# Mutating a minibinder against cystatin-B

Target, cystatin-B: MVDRLGGYSDIKPATDETQNICDAVKSNVEENTNKTYLEFKAVEYRVQIVAGVNYLIKVHVGGSDFLHMYVFQGPLLEGKADTKLKRVERHKNEDPLEPIRPYS

Starting binder: ENEEERIKRILKDLESLKESIKNSKDIDQKIAYGMNFLYYLHEILPEEISFDEFMEKLKEIDPEVYDVIKEDVKKFKNFKEFLEWFESQ

Co-folded model of the target and the binder:
């Protein structure tokens, strides 16, 4: 599914880039949830085009536990992206990756 | 920040976006970076540059991204409508 203007895209399988985004915010997620994750594998995502890029990412964190992460990414500046964790939710695999309004 | 510093900052952002487009293997991410490239490019180019000319700069970076974005932006009557939409997100 091609990314659409306005709103979040349809669900897409995670890519290596999706995983890179997750890795960039992993410490923030761990601080937010008070957990250390040995498994932190992006499995699906949706993307929303804004001034920057919003991601909604489904992440497997072991067993039957998943996270839905809202991440904002600006352009790379001198080799470093402005990537910010906006929200994290704890979920199960059967919970749909449905957008809710992120922090604003 | 004076105008020279602003232009230098935006030029660095544009170079980062060009690299993000080239290095991404996800077409949806490429499209998102491409839309942002068009937005930031307009911040430093003269107002009289047409939508087609902005699109040609994107084509030089990545023809596949250009082809997809060209289709996506057809819902806008002109570049100003695209900018207004982009800024409202």
């Amino acid at each position: 599914m091609v990314d659409r203007l306005g709103g979040y895209s349809d669900i897409k399988p995670a890519t290596d880039e999706t995983q890179n985004i997750c890795d960039a915010v992993k410490s923030n997620v761990e601080e937010n949830t008070n957990k250390t994750y040995l498994e932190f594998k992006a499995v699906e995502y949706r993307v929303q085009i804004v001034a920057g890029v919003n991601y909604l990412i489904k992440v497997h964190v072991g067993g039957s536990d998943f996270l839905h992460m809202y991440v904002f990414q600006g352009p790379l500046l001198e080799g470093k992206a402005d990537t910010k964790l906006k929200r994290v939710e704890r979920h199960k695999n059967e919970d749909p990756l449905e957008p809710i309004r992120p922090y604003s | 920040e004076n105008e020279e510093e602003r232009i230098k900052r935006i030029l660095k952002d544009l170079e980062s976006l060009k690299e993000s487009i080239k290095n991404s293997k996800d077409i949806d991410q490429k499209i998102a970076y491409g839309m942002n490239f068009l937005y930031y490019l307009h911040e430093i180019l003269p107002e009289e540059i047409s939508f087609d000319e902005f699109m040609e700069k994107l084509k030089e970076i990545d023809p596949e991204v250009y082809d997809v974005i060209k289709e996506d932006v057809k819902k806008f009557k002109n570049f100003k409508e695209f900018l207004e939409w982009f800024e409202s997100q």

Nothing here is measured in a lab: every structure and every outcome is a computed prediction.

## 1. Phenylalanine 86 to aspartate

The modeled complex suggests that mutating phenylalanine 86 to aspartate loosens binding relative to the parent, the best design so far. Phe86, in the binder's fifth helix, rests against target Val50 and Ala51. The mutant cannot be placed reliably, but a charge plausibly suits this nonpolar patch poorly. Phe86 stays.

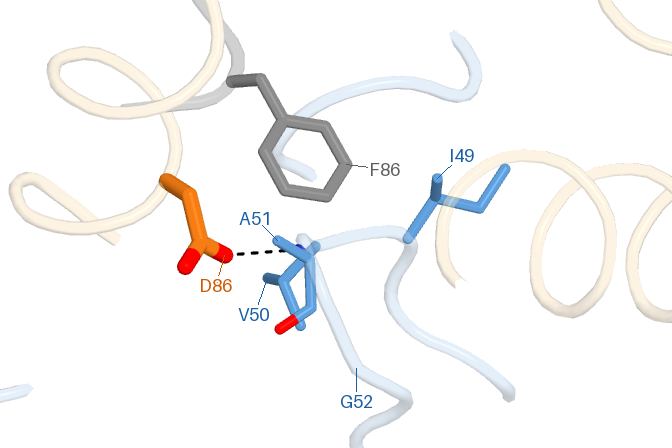
Phenylalanine 86 to aspartate near target Val50 and Ala51, with the old side chain gray, the new one orange and target residues blue. Here and below, any dashes link polar atoms that lie close in one sampled model; the text follows the consensus of the predictions, so the two can differ.

## 2. Tryptophan 85 to tyrosine

Changing tryptophan 85 to tyrosine yields a binder predicted to be about equivalent to the parent. Both rings touch target Leu5, and tyrosine adds contact with target Gly6 and a hydrogen bond to the Ile49 backbone. These bring no evident gain, so Trp85 stays.

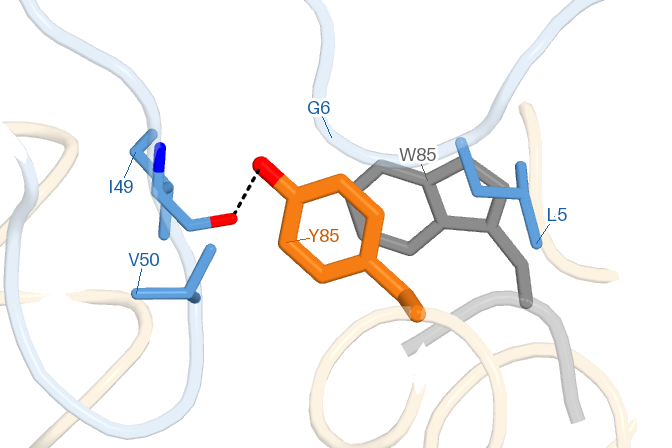
Tryptophan 85 to tyrosine near target Leu5, Gly6 and Ile49.

## 3. Asparagine 36 to glutamine

If asparagine 36 becomes glutamine, the target is expected to find the binder a tighter partner. From the second helix, Asn36 hydrogen-bonds to the backbone of target Gly52. The longer glutamine instead meets target Pro75 and bonds to the Leu76 backbone, perhaps a better anchor. Binder Lys75 also gains a salt bridge with target Asp3. This design becomes the parent.

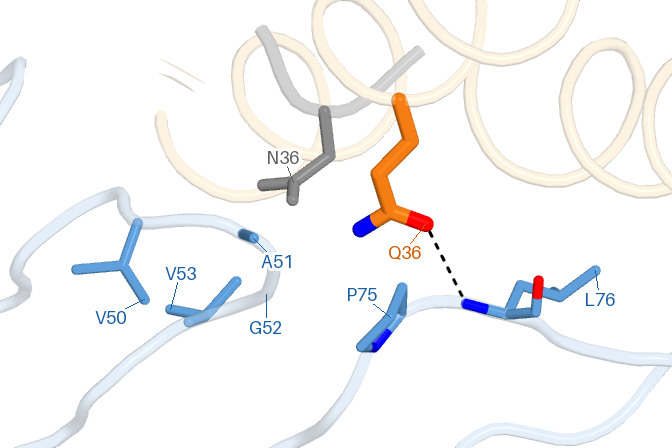
Asparagine 36 to glutamine near target Gly52, Pro75 and Leu76.

## 4. Mutations at 26, 29, 31 and 33

With aspartate 26 to tryptophan, glutamine 29 to tyrosine, isoleucine 31 to tryptophan and tyrosine 33 to threonine, the binder likely ranks far below the parent. The original residues respectively bond to target Tyr45, touch Glu17, touch Arg4 and graze Gln73. No dependable complex emerges. Three new aromatic side chains may crowd this face, but no single mutation can be blamed, and none is kept.

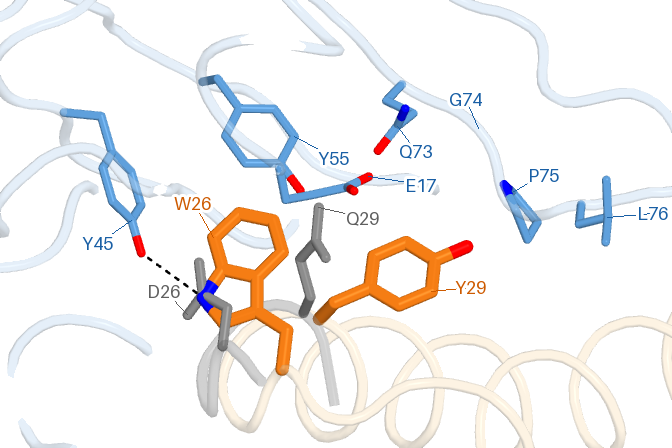
Glutamine 29 to tyrosine and aspartate 26 to tryptophan near target Glu17, Tyr45 and Tyr55.

## 5. Lysine 75 to arginine

Under the lysine 75 to arginine mutation, interaction with the target is predicted to be favored. Both residues, in the fourth helix, pair with target Asp3 and touch Leu5, though arginine drops a bond to the Leu5 backbone. Its broad charged group may suit the acid better, or the gain may come from binder Asp26, which now forms a salt bridge with target Lys12. Arg75 is carried forward.

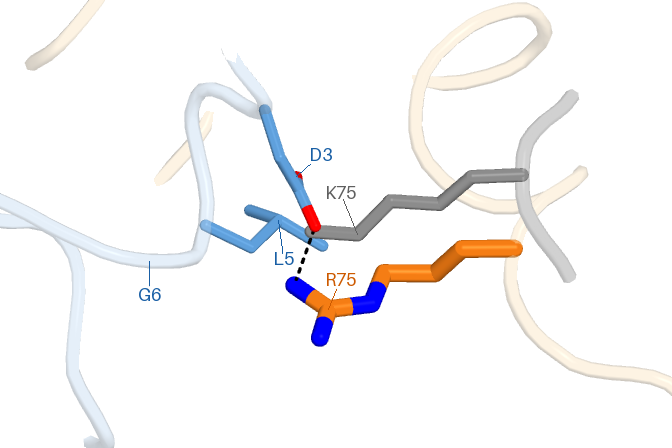
Lysine 75 to arginine near target Asp3 and Leu5.

## 6. Aspartate 13 to glutamate

In the aspartate 13 to glutamate design, computed binding is weaker than in the parent. Asp13, in the first helix, touches target Leu77 and hydrogen-bonds to the backbones of Glu78 and Gly79. Glutamate keeps the charge but loses the Gly79 bond, and binder Arg9 leaves target Glu78. The shorter acid seems to fit this loop better and stays.

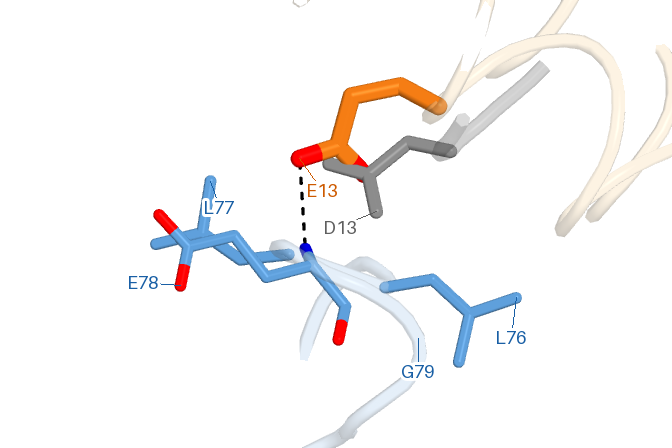
Aspartate 13 to glutamate near target Leu77, Glu78 and Gly79.

## 7. Glutamine 36 to glutamate

The modeled complex suggests that mutating glutamine 36 to glutamate greatly loosens binding. Contact with target Pro75 and a bond to the Leu76 backbone both persist, so the contacts do not explain the drop. Stripping water from a charged group beside these nonpolar residues may be costly. Gln36 stays.

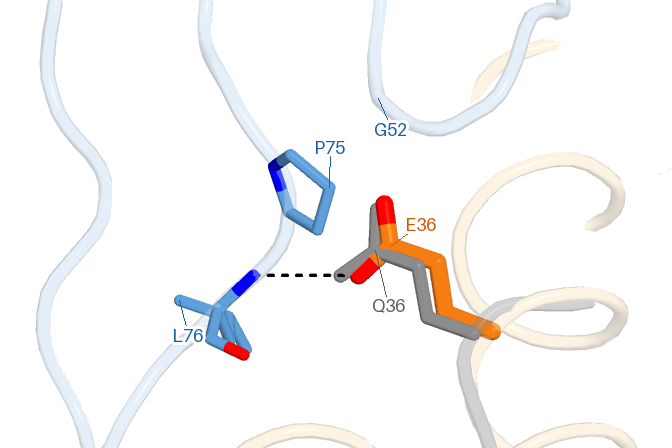
Glutamine 36 to glutamate near target Pro75 and Leu76.

## 8. Aspartate 26 to asparagine

Changing aspartate 26 to asparagine yields a much looser predicted binder. This loop residue still hydrogen-bonds to target Tyr45, but loses its contact and salt bridge with target Lys12. Because the two side chains are nearly the same shape, the negative charge is probably what matters. Asp26 stays.

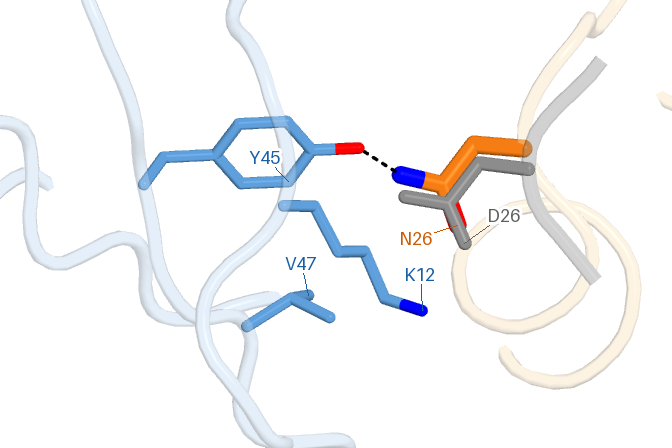
Aspartate 26 to asparagine near target Lys12 and Tyr45.

## 9. Aspartate 13 to tyrosine

If aspartate 13 becomes tyrosine, the target is expected to find the binder a looser partner. The ring touches target Leu77 but makes neither backbone bond to Glu78 and Gly79. As with glutamate, binder Arg9 also leaves target Glu78. Both results suggest that this loop needs a short hydrogen-bond acceptor, and Asp13 stays.

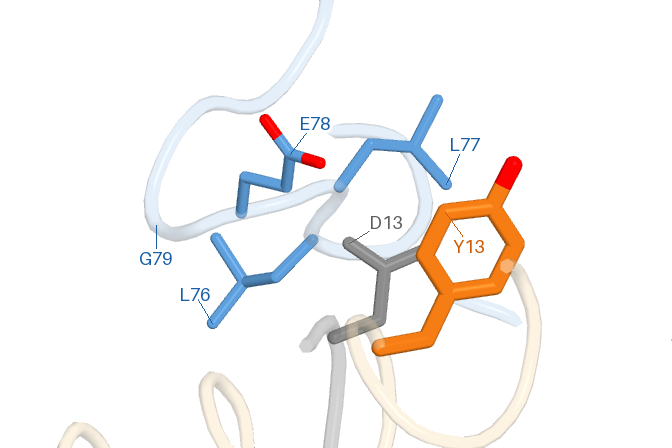
Aspartate 13 to tyrosine near target Leu77, Glu78 and Gly79.

## 10. Phenylalanine 86 to tryptophan

With phenylalanine 86 to tryptophan, the binder likely ranks above the parent. Phe86 by now touches only target Ala51, while tryptophan also reaches Pro75. The larger ring bridges two target loops and presumably buries more nonpolar surface. Trp86 is carried forward.

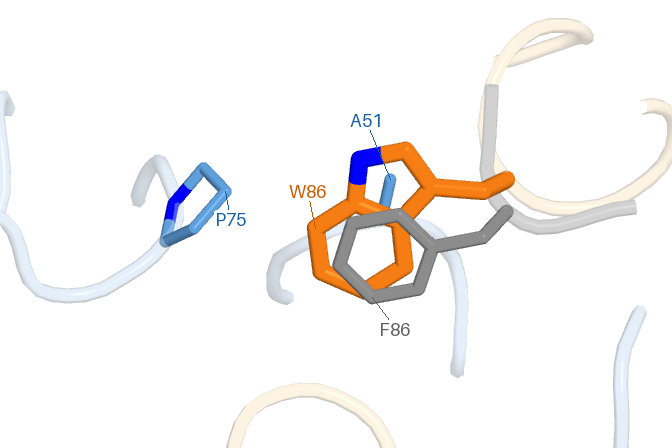
Phenylalanine 86 to tryptophan near target Ala51 and Pro75.

## 11. Mutations at 16, 17 and 89

Under serine 16 to isoleucine, leucine 17 to tyrosine and glutamine 89 to asparagine, interaction is predicted to be favored. Ile16, like serine, only brushes target Leu76, and now Gly79 too. Tyr17 keeps leucine's contact with target Leu76 and adds a bond to its backbone. At the binder's C-terminus, Asn89 settles against target Val50, which glutamine only grazed. The credit cannot be divided, and all three enter the parent.

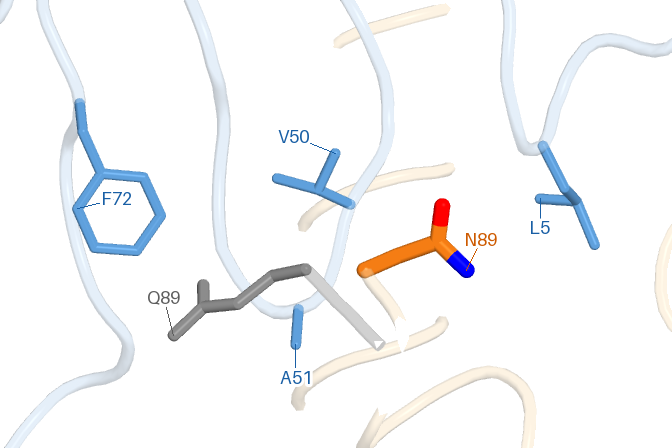
Glutamine 89 to asparagine near target Val50 and Ala51.

## 12. Tryptophan 85 to tyrosine

In this tryptophan 85 to tyrosine design, computed binding is much weaker than in the parent. Trp85 now touches target Leu5, Ile49 and Val50 and bonds to the Leu5 backbone. Tyrosine bonds to the Ile49 backbone instead and covers only Leu5 and Val50, while binder Trp86 loses target Pro75. The same mutation was neutral in design 2, probably because tryptophan contributed less there. Trp85 stays.

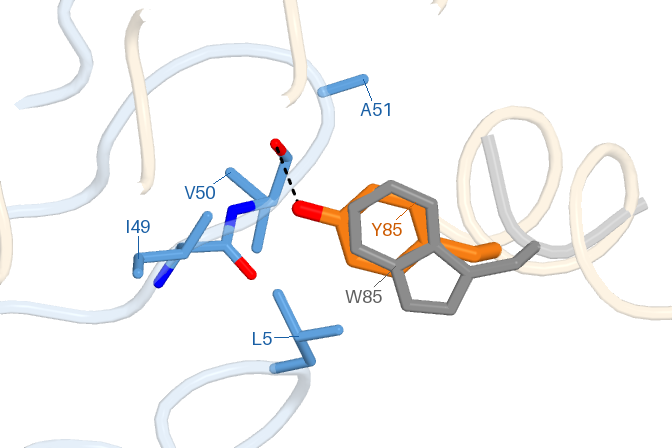
Tryptophan 85 to tyrosine near target Leu5, Ile49 and Val50.

## 13. Mutations at 17, 29, 36 and 89

The modeled complex suggests that tyrosine 17 to leucine, glutamine 29 to lysine, glutamine 36 to asparagine and asparagine 89 to glutamine together greatly loosen binding. Leu17 gives up the bond to target Leu76, though Asn36 makes one. Gln89 adds contact with target Ala51. Lys29 trades a bond to target Tyr55 for one to Gln73 and a salt bridge with Glu17. Meanwhile, binder Asp26 loses both target Lys12 and Tyr45, a plausible cause given design 8. The parent stands.

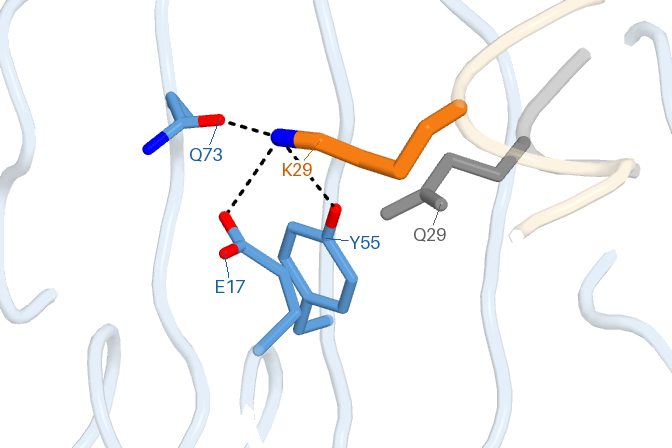
Glutamine 29 to lysine near target Glu17, Tyr55 and Gln73.

## 14. Aspartate 72 to valine

Changing aspartate 72 to valine yields a much looser predicted binder. Asp72, in the fourth helix, lies against target Arg4 and Leu5, whereas valine makes no lasting contact. Binder Trp85 also loses its bond to target Leu5, and Asn89 leaves target Val50, so the effect seems to spread beyond the mutated site. Asp72 stays.

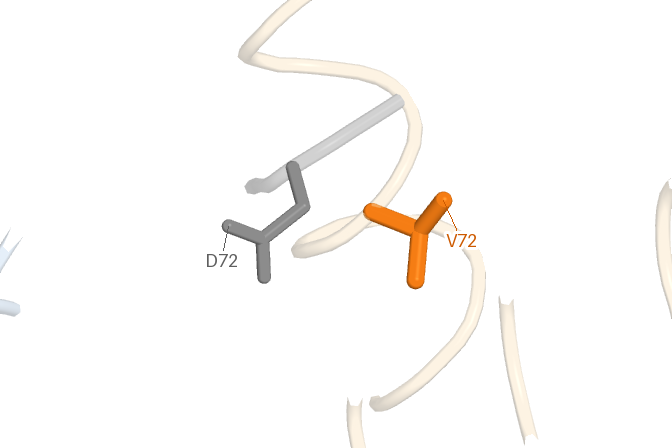
Aspartate 72 to valine, with the old binder laid onto the new pose and no target residue close enough to draw.

## 15. Mutations at 17, 29, 51 and 72

If tyrosine 17 to leucine, glutamine 29 to isoleucine, phenylalanine 51 to leucine and aspartate 72 to valine are combined, the target is expected to find the binder a tighter partner. Ile29 replaces a hydrogen bond to target Tyr55 with packing against Glu17, Val47 and Tyr55, and binder Ser24 gains a bond to target Glu17. Leu17 touches target Leu76 without bonding to it, and position 51 remains off the interface.

Val72 now reaches target Leu5, so its cost alone in design 14 apparently depends on context. The nonpolar fit of Ile29 is an attractive explanation for the gain, but is not isolated here. All four mutations are carried forward.

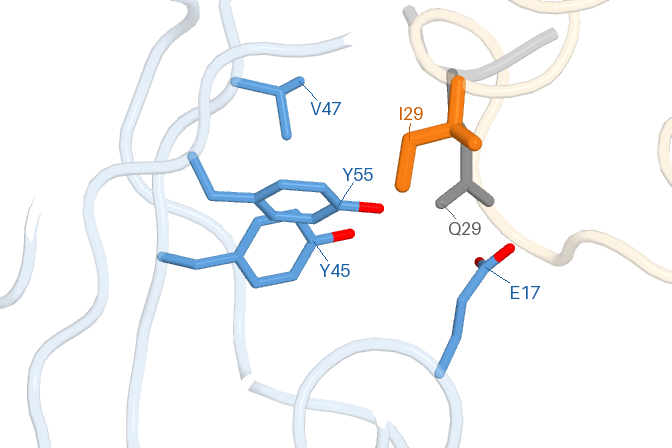
Glutamine 29 to isoleucine near target Glu17, Val47 and Tyr55.

## 16. Isoleucine 29 to histidine

With isoleucine 29 to histidine, the binder likely ranks below the parent. Histidine touches target Tyr45 and bonds to Tyr55, but gives up the packing against Glu17, Val47 and Tyr55. Binder Ser24 also loses its bond to target Glu17. Nonpolar filling appears more valuable here than a hydrogen bond, and Ile29 stays.

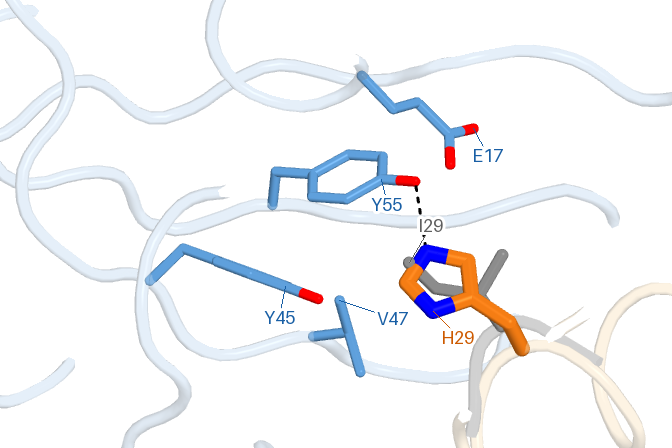
Isoleucine 29 to histidine near target Glu17, Tyr45, Val47 and Tyr55.

## 17. Mutations at 28, 33, 36 and 71

Under aspartate 28 to glutamate, tyrosine 33 to arginine, glutamine 36 to methionine and glutamate 71 to aspartate, interaction is predicted to be strongly disfavored. Glu28 keeps the salt bridges to target Arg4 and Lys12, and Asp71 still touches target Met1. Arg33 pairs with target Glu17 and bonds to Gln73, both of which tyrosine only skimmed. Met36 moves to target Gly52, abandoning Pro75 and the Leu76 backbone, and binder Trp86 loses target Pro75 too. These losses may outweigh the new bonds, though no mutation is isolated. The parent stands.

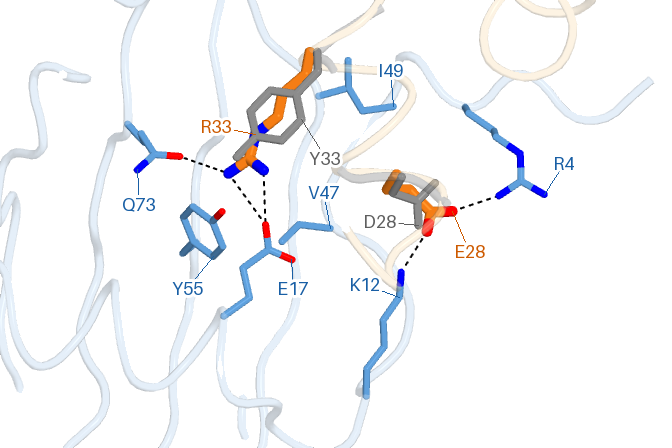
Aspartate 28 to glutamate and tyrosine 33 to arginine near target Arg4, Lys12, Glu17 and Gln73.

## 18. Asparagine 2 to serine

In the asparagine 2 to serine design, computed binding is about as strong as in the parent. Neither residue, near the binder's N-terminus, has a persistent contact with the target. Binder Met35 regains target Leu5 without evident benefit, and Asn2 stays.

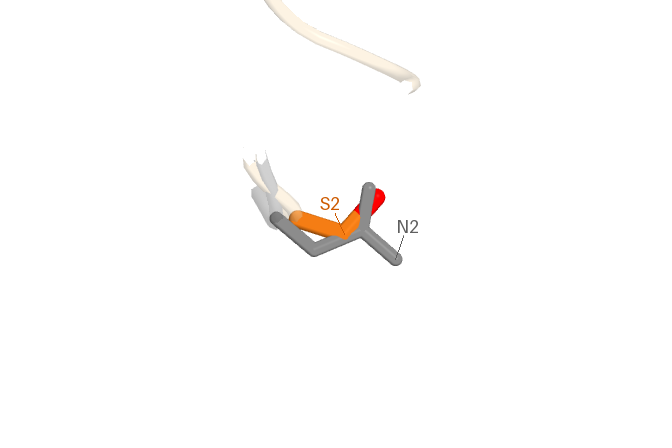
Asparagine 2 to serine, with no target residue close enough to draw.

## What the target wants from a binder

The best overall is design 15, with a confidently modeled interface and predicted binding far better than the starting binder's.

Final binder: ENEEERIKRILKDLEILKESIKNSKDIDIKIAYGMQFLYYLHEILPEEISLDEFMEKLKEIDPEVYDVIKEVVKRFKNFKEFLEWWESN

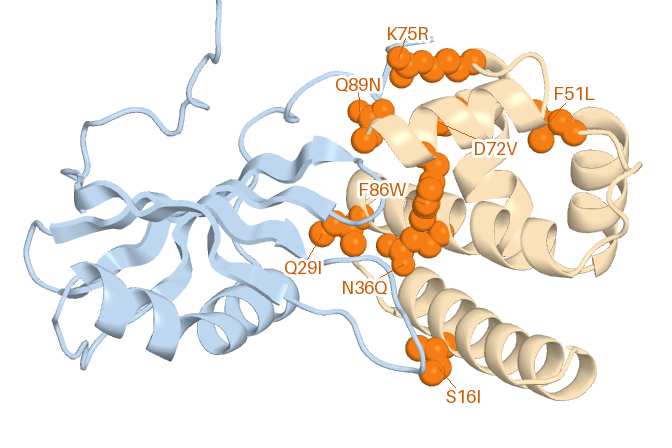
The final complex, with the target pale blue, the binder pale orange and side chains that differ from the start as orange spheres.

The predictions favor nonpolar cover for the target's nonpolar patches. Binder Trp85 lies across target Leu5, Ile49 and Val50, binder Trp86 spans target Ala51 and Pro75, and binder Ile29 fits against target Val47 and Tyr55.

At the target loop from Pro75 to Gly79, they favor precisely sized hydrogen-bonding groups: a neutral glutamine at binder position 36 and a short aspartate at 13. They also favor matched charges, with binder Asp26 facing target Lys12 and binder Arg75 facing target Asp3. Binder Asp28 pairs with target Arg4 and Lys12, although it is never tested alone.

The predictions argue against an acid at binder position 36 or 86, a larger residue at 13, histidine at 29 and removing the charge at 26. Extra salt bridges do not rescue designs that lose established contacts, and mutations at 72 and 85 need judging afresh whenever the rest of the binder changes.